User: The target is a response regulator receiver protein from Marinomonas.

Target sequence: MRSKPIAHVVEEFFQATTQKKSTINDVLKHYVEKYGENNSIELKKARHAIYLKIHRLVKSGVLVVASKSGKSTHYAKAKILEENKKQKNIPTTVVMSEKEMLFKRKAELEYELELCIAEAQGYEEMKSILPTQLNLLISKKSEAKKRAITLNGLLTSTQTILHALS

Starting minibinder: MTSAERGVRIAERLRREEPERYRRALEAAQRELREAGFEASIDELEPALLRAIRSLDGPGAEFVGRVDGFTPKLLAFLLRDAIESQ

Predicted complex (target, then binder):
Amino acid sequence: MRSKPIAHVVEEFFQATTQKKSTINDVLKHYVEKYGENNSIELKKARHAIYLKIHRLVKSGVLVVASKSGKSTHYAKAKILEENKKQKNIPTTVVMSEKEMLFKRKAELEYELELCIAEAQGYEEMKSILPTQLNLLISKKSEAKKRAITLNGLLTSTQTILHALS
Amino acid sequence: MTSAERGVRIAERLRREEPERYRRALEAAQRELREAGFEASIDELEPALLRAIRSLDGPGAEFVGRVDGFTPKLLAFLLRDAIESQ
Repeated sequence: MRSKPIAHVVEEFFQATTQKKSTINDVLKHYVEKYGENNSIELKKARHAIYLKIHRLVKSGVLVVASKSGKSTHYAKAKILEENKKQKNIPTTVVMSEKEMLFKRKAELEYELELCIAEAQGYEEMKSILPTQLNLLISKKSEAKKRAITLNGLLTSTQTILHALS
Repeated sequence: MTSAERGVRIAERLRREEPERYRRALEAAQRELREAGFEASIDELEPALLRAIRSLDGPGAEFVGRVDGFTPKLLAFLLRDAIESQ
């Protein structure tokens, strides 16, 4: 990111603050109080760096947008999220993030499906090695087969939504 | 009507109404089986599909009947299982 001192200031502010919601100006005030910066060019740079850090903390889920009042955006720690009751505000960039989440979900389901098929095949191969355990192997293979069908259904729903978003 | 009977009817409808989709799905599964060292003709795979559908209880049977809703690897596994379970 931009600067280590700015990142630490933002994190320290949200760890220490008793406010339920805070703005970029609140964090900037804390920075000015800590380092005594008076140069207007350096303050504009610091404000921008604070904004970028807050944005990344929102993206990572550490902070949330609690409210917007006029031109001011208020941020809160995610641990207060249950008070905000399922923030439904989805910014335009989240459409791209949703697509990325679905690609990750698709890859995970594909991997799990392949593991499940391999597991089922493993039980089948063991039948020739363990003839005294045939009923157990049949049961375990059947369980793995049913899981594979379920995973394929989840994969189909994921692929359908990905297609609809493309 | 049972889920298996519905699954069979779905597969037969796909074969009749969209034969290229039906055949492509079976051929993809056949290629997966061949790569795994298991040889089966389409003529062997078609009755195996019906046995695979009938071996399932509940909604899974209808899902298998859609044939082209599966990855080739899963369909290949289900067809091989049905052939080897005879």

Model: Nothing here is measured; all structures and effects on binding are computed predictions.

User: Binder Ser55 grazes target Lys145, while Asp81 forms salt bridges with target Lys141 and Lys145, near Glu124. Following S55P and D81Q, how does binding compare with the start?

Model: It is predicted to be worse, with no reliable placement of the binder. Losing the salt bridges may hurt, or proline may distort helix 3. The start remains the working design.

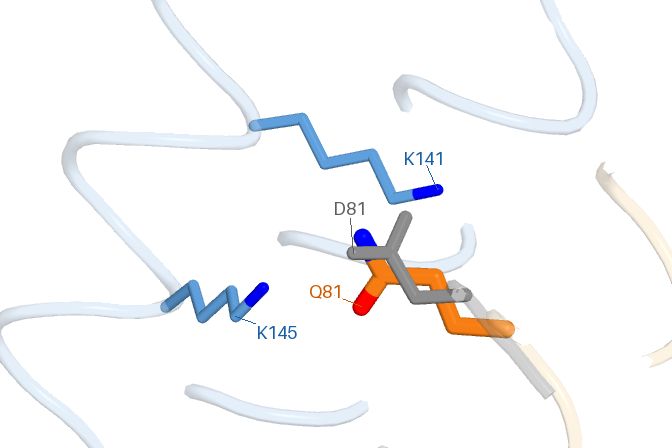
D81Q beside target Lys141 and Lys145, with the old side chain gray, the new one orange and target residues blue. Throughout, dashed lines are the polar contacts of just the one model drawn; some don't hold up in repeat predictions, and the text doesn't count them.

User: The backbone of binder loop residue Gly69 hydrogen-bonds to target Asn152 and Thr156. Would G69L make binding worse or better?

Model: Better, by prediction. Leu69 keeps both bonds and also rests against Thr156, probably adding nonpolar contact that glycine cannot supply. G69L joins the working design.

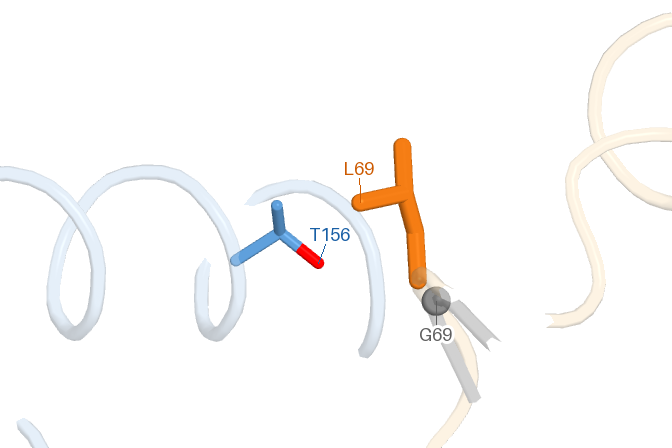
G69L beside target Thr156.

User: Binder Phe63 meets target Ile149 and Gly153, Val64 brushes Ile149, Leu69 holds Asn152 and Thr156, and Leu78 touches Lys145. Would a variant with F63R, V64L, L69E and L78V bind less well?

Model: Yes, far less well in the prediction. Glu69 keeps its position's contacts, but Arg63 loses Gly153, and neither Leu64 nor Val78 touches the target steadily. Lost packing and two new charges could each contribute.

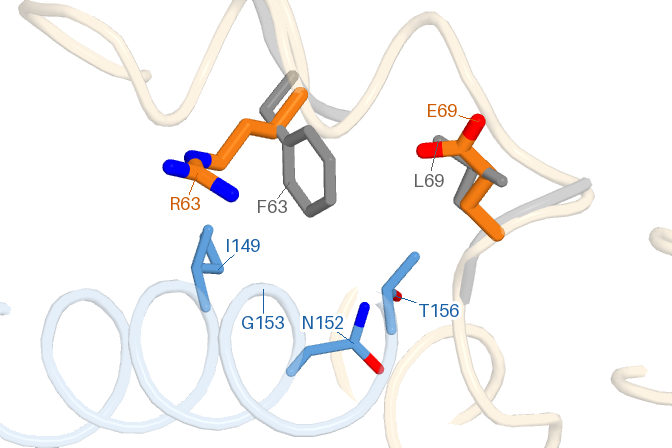
L69E and F63R with target Ile149, Asn152, Gly153 and Thr156.

User: I'm thinking about L74V in binder helix 5, where leucine sits against target Ile117, Ala148 and Asn152. Worth it?

Model: Probably not; binding is predicted to fall sharply. Val74 touches only target Leu113. Contacts shift elsewhere too, with binder Phe63 and Leu69 losing some packing. The shorter, branched valine apparently cannot fill leucine's space.

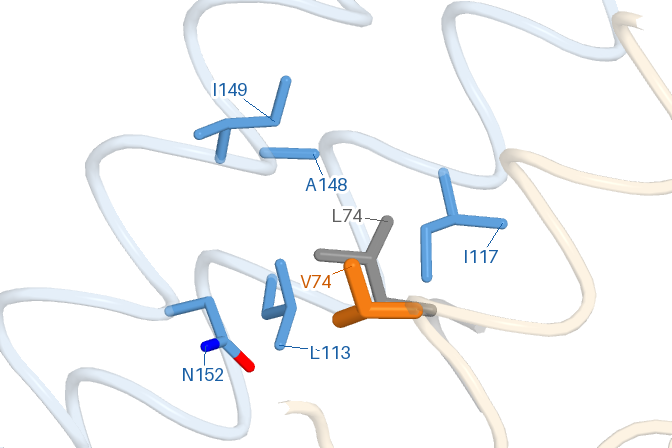
L74V among target Leu113, Ile117, Ala148, Ile149 and Asn152.

User: Is L69H, replacing the binder leucine that lies against target Thr156, predicted to improve on the working design?

Model: No, it is a predicted step backward. His69 keeps both backbone hydrogen bonds but loses the packing against Thr156, and binder Phe63 leaves target Gly153. This suggests that leucine's side chain matters beyond those bonds.

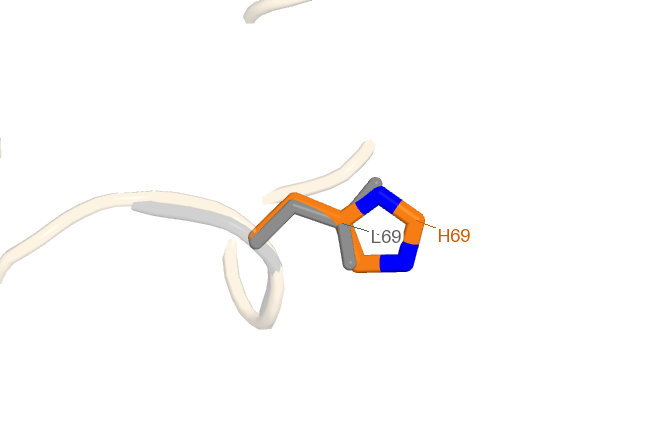
L69H, with the old binder laid onto the new pose.

User: Binder Phe77 contacts target Ile117, Ala120 and Lys145, and Leu78 also touches that lysine. After F77D and L78D, how does the binder compare?

Model: Its predicted binding is much worse, and no dependable bound arrangement emerges. These helix 5 positions likely need to cover nonpolar surface, including the lysine's hydrocarbon stem, a poor job for short, charged aspartates.

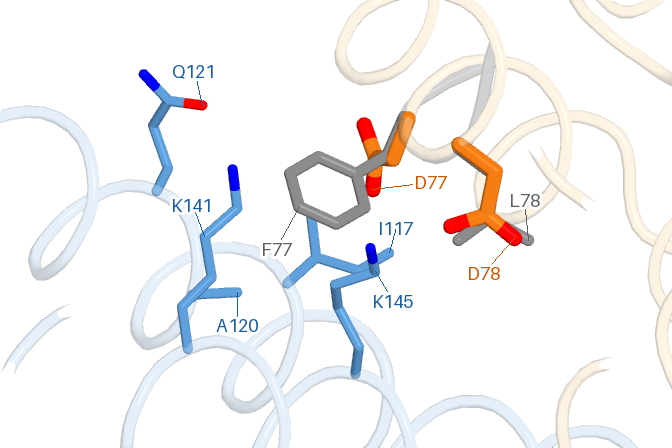
F77D and L78D laid onto the earlier pose, with target Ile117, Ala120 and Lys145.

User: Would L69S, F70L, T71Q and L78S make binding worse or better? Binder Leu69 holds target Asn152 and Thr156, Phe70 meets Ile149 and Asn152, Thr71 touches Leu113 and bonds to Asn152, and Leu78 meets Lys145.

Model: Worse, as modelled. Gln71 adds target Leu155, but Ser69 loses Thr156, Leu70 only skims Asn152, and Ser78 has no lasting contact. The lost packing plausibly outweighs the addition.

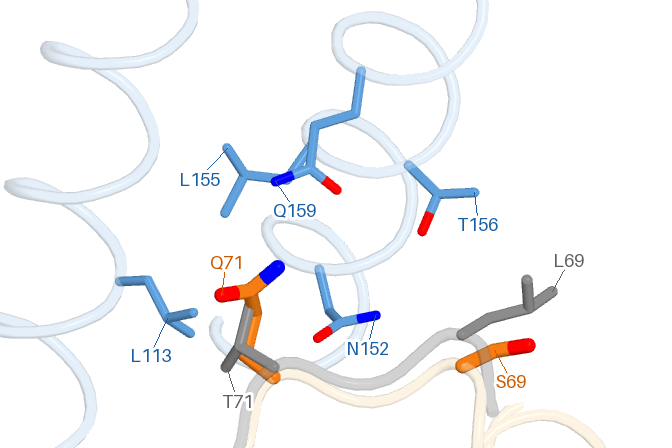
T71Q and L69S with target Leu113, Asn152, Leu155 and Thr156.

User: Binder Asp57 now only brushes target Lys146, Phe63 meets Ile149 and Gly153, Phe70 meets Ile149 and Asn152, and Leu74 contacts Ile117, Ala148 and Asn152. Would D57P, F63Y, F70H and L74K weaken binding?

Model: Yes, a large loss is predicted, with no trustworthy pose. Burying a charge at position 74 is a likely culprit, given that even valine fares badly there, though the other substitutions may share the blame.

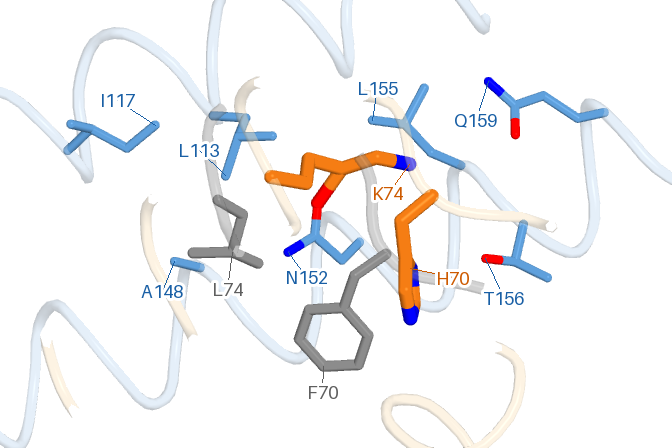
L74K and F70H with target Leu113, Ile117, Ala148 and Asn152.

User: How about G60Y with F63Q in binder helix 4? Gly60 hardly reaches target Ile149, while Phe63 covers Ile149 and Gly153. Worth it?

Model: Probably, yes; a gain is predicted. Tyr60 lies against target Lys146 and Ile149, while Gln63 retains only Ile149. The new ring may more than repay the lost one, but neither substitution is isolated. Both enter the working design.

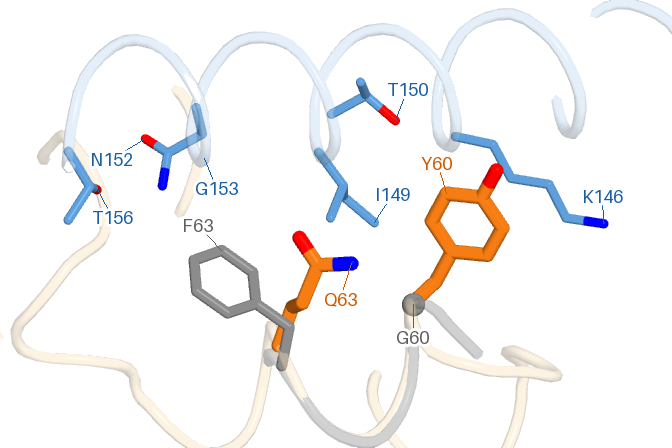
F63Q and G60Y with target Lys146, Ile149 and Gly153.

User: Do F70I, L74D, F77I and D81Y together improve on that? Binder Phe70 touches target Ile149 and Asn152; Leu74 meets Leu113, Ile117, Ala148 and Asn152; Phe77 meets Ile117, Ala120 and Lys145; Asp81 pairs with Lys141 and Lys145.

Model: No, the prediction is a long step backward, with the binder's placement uncertain. Aspartate in leucine's largely nonpolar site and the removal of two salt bridges are plausible causes.

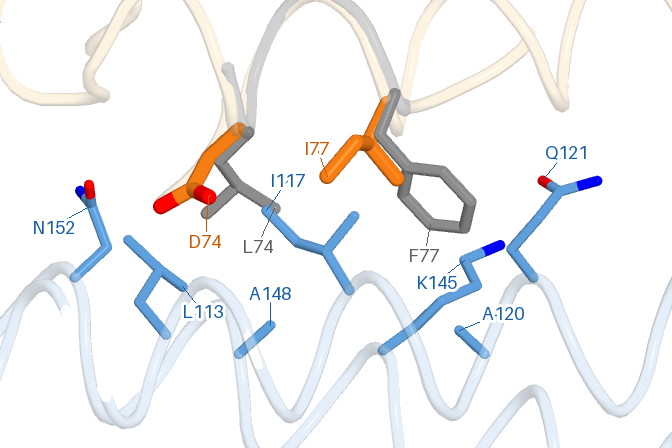
L74D and F77I laid onto the earlier pose, with target Leu113, Ile117, Lys145 and Ala148.

User: Binder Tyr60 rests on target Lys146 and Ile149. Following Y60R, how does binding compare?

Model: It is predicted to be comparable. Arg60 keeps both contacts and hydrogen-bonds to the Lys146 backbone, but binder Asp57 loses its salt bridge to that lysine. Binder Leu78 also replaces Val64 against Ile149. Gains and losses seem to cancel, and Tyr60 stays.

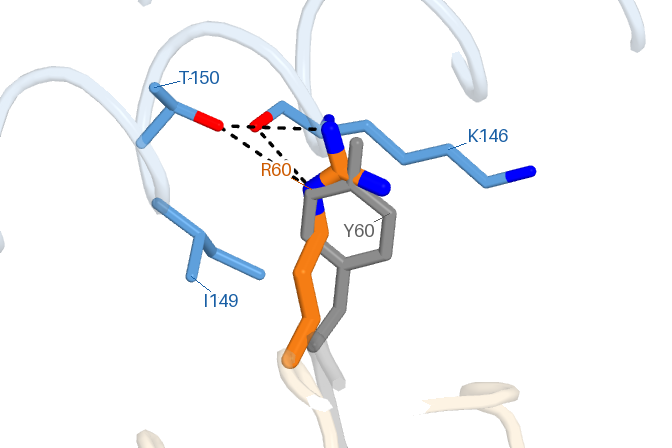
Y60R with target Lys146, Ile149 and Thr150.

User: Would D57E, F70N, T71N and F77I make binding worse or better? Binder Asp57 pairs with target Lys146, Phe70 meets Ile149 and Asn152, Thr71 contacts Leu113 and Asn152, and Phe77 covers Ile117, Ala120 and Lys145.

Model: Better, the prediction says. Asn70 hydrogen-bonds to target Asn152, Thr156 and Gln159 and touches Leu155, while binder Leu69 gives up its backbone bonds and Thr156 contact. Asn71 bonds to target Glu114 and lies against Leu113 and Ile117. Glu57 keeps the salt bridge, and Ile77 meets target Gln121 and Lys145. Asparagine's amide both donates and accepts hydrogen bonds, which probably suits this polar patch, though no substitution earns sole credit. All four carry forward.

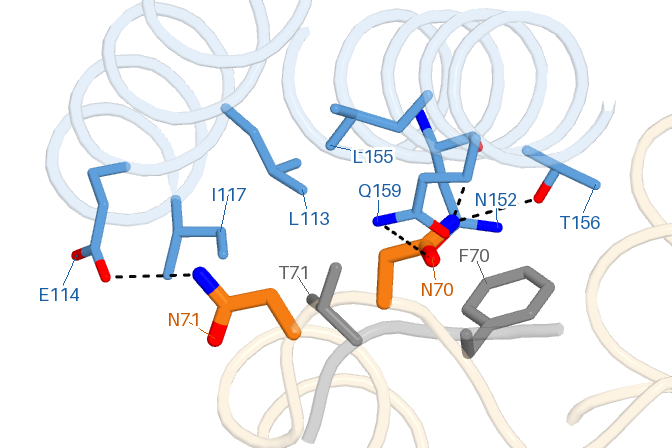
F70N and T71N with target Glu114, Asn152, Thr156 and Gln159.

User: Binder Val64 touches target Ile149, and Asn70 makes that hydrogen-bond network. Would the V64I, N70T variant bind less well?

Model: Yes, weaker binding is expected. Ile64 still touches Ile149, but Thr70 merely grazes target Asn152, and binder Asn71 loses its bond to target Glu114. Binder Leu69 regains its earlier contacts, apparently too little to replace the network.

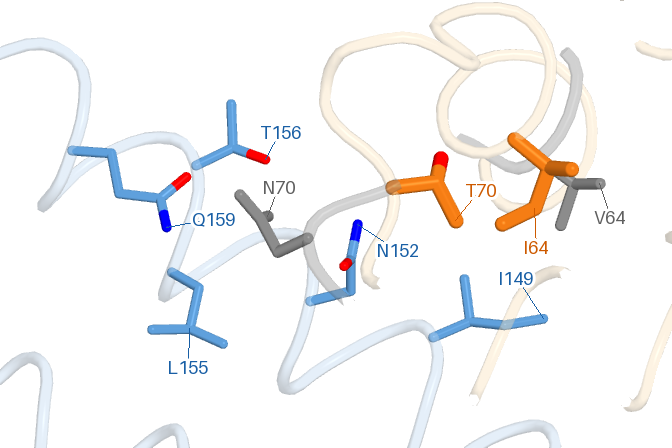
N70T and V64I with target Ile149, Asn152, Thr156 and Gln159.

User: Is I10E with N71S worthwhile? Binder Ile10, in helix 1, has no stable target contact, while Asn71 engages target Leu113, Glu114 and Ile117.

Model: Probably not; predicted binding drops. Ser71 keeps only Leu113, likely being too short for the others. Glu10 makes no lasting contact either, though it could affect the binder's fold.

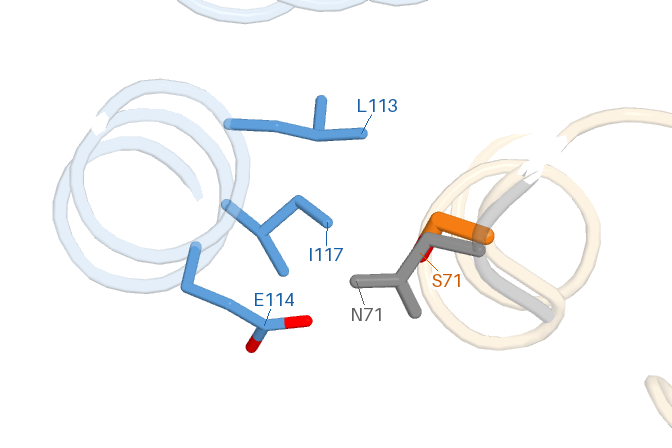
N71S with target Leu113, Glu114 and Ile117.

User: Is a variant with Y60I, L69S, K73T and I77L an improvement? Binder Tyr60 covers target Lys146 and Ile149, Leu69 touches Asn152, Lys73 pairs with Glu114 and touches Ile117, and Ile77 meets Gln121 and Lys145.

Model: No, it is predicted to be far worse. Ile60 keeps only Ile149, Thr73 only Ile117 and Leu77 only Gln121. Ser69 gains a backbone bond to Asn152, but binder Asn70 loses two bonds there, and Glu57 loses its salt bridge. Weaker engagement of the target's charged residues may explain much of the drop.

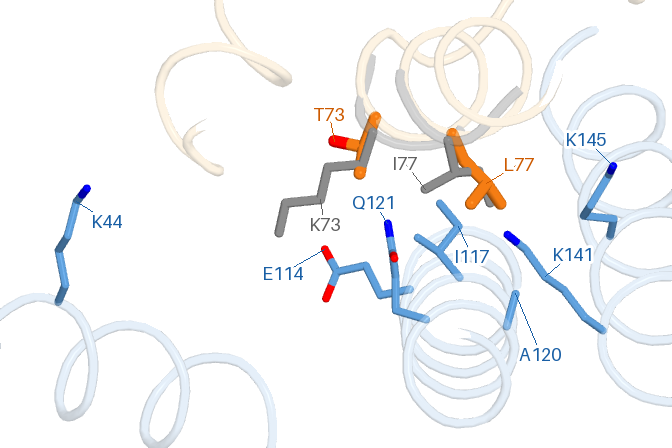
I77L and K73T with target Glu114, Ile117, Gln121 and Lys145.

User: Which design is best overall?

Model: The one carrying D57E, G60Y, F63Q, G69L, F70N, T71N and F77I. It is predicted to bind far better than the start, with a confidently modelled interface.

Final sequence: MTSAERGVRIAERLRREEPERYRRALEAAQRELREAGFEASIDELEPALLRAIRSLEGPYAEQVGRVDLNNPKLLAILLRDAIESQ

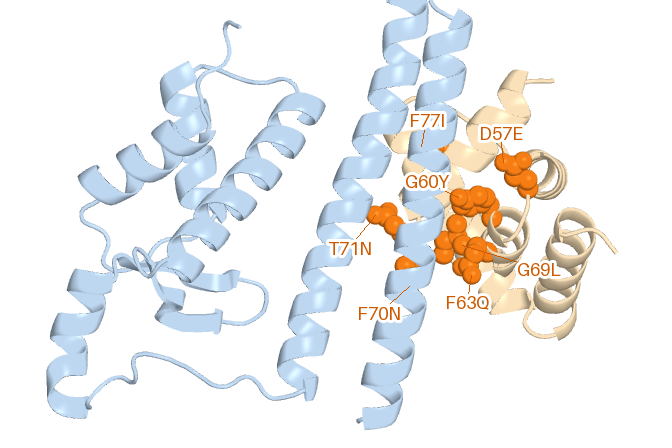
The final complex, with the target pale blue, the binder pale orange and side chains that differ from the start as orange spheres.

User: What does this target want from a binder?

Model: The predictions most clearly favor leucine at binder position 74, against target Ile117, Ala148, Ile149 and Asn152. Leucine also helps at 69, at least before the neighboring loop residues change.

Other preferences rest mostly on combined substitutions. They favor nonpolar side chains at binder positions 77 and 78, and a large one at 60, tyrosine or arginine, over target Lys146 and Ile149. Asparagines at 70 and 71 suit target Asn152, Thr156, Gln159 and Glu114. Acidic residues at 57 and 81 complement the target's lysines, as binder Lys73 complements Glu114.

The predictions argue against shortening Leu74, placing charge at 74, 77 or 78, trimming the loop asparagines, or giving up the salt bridges.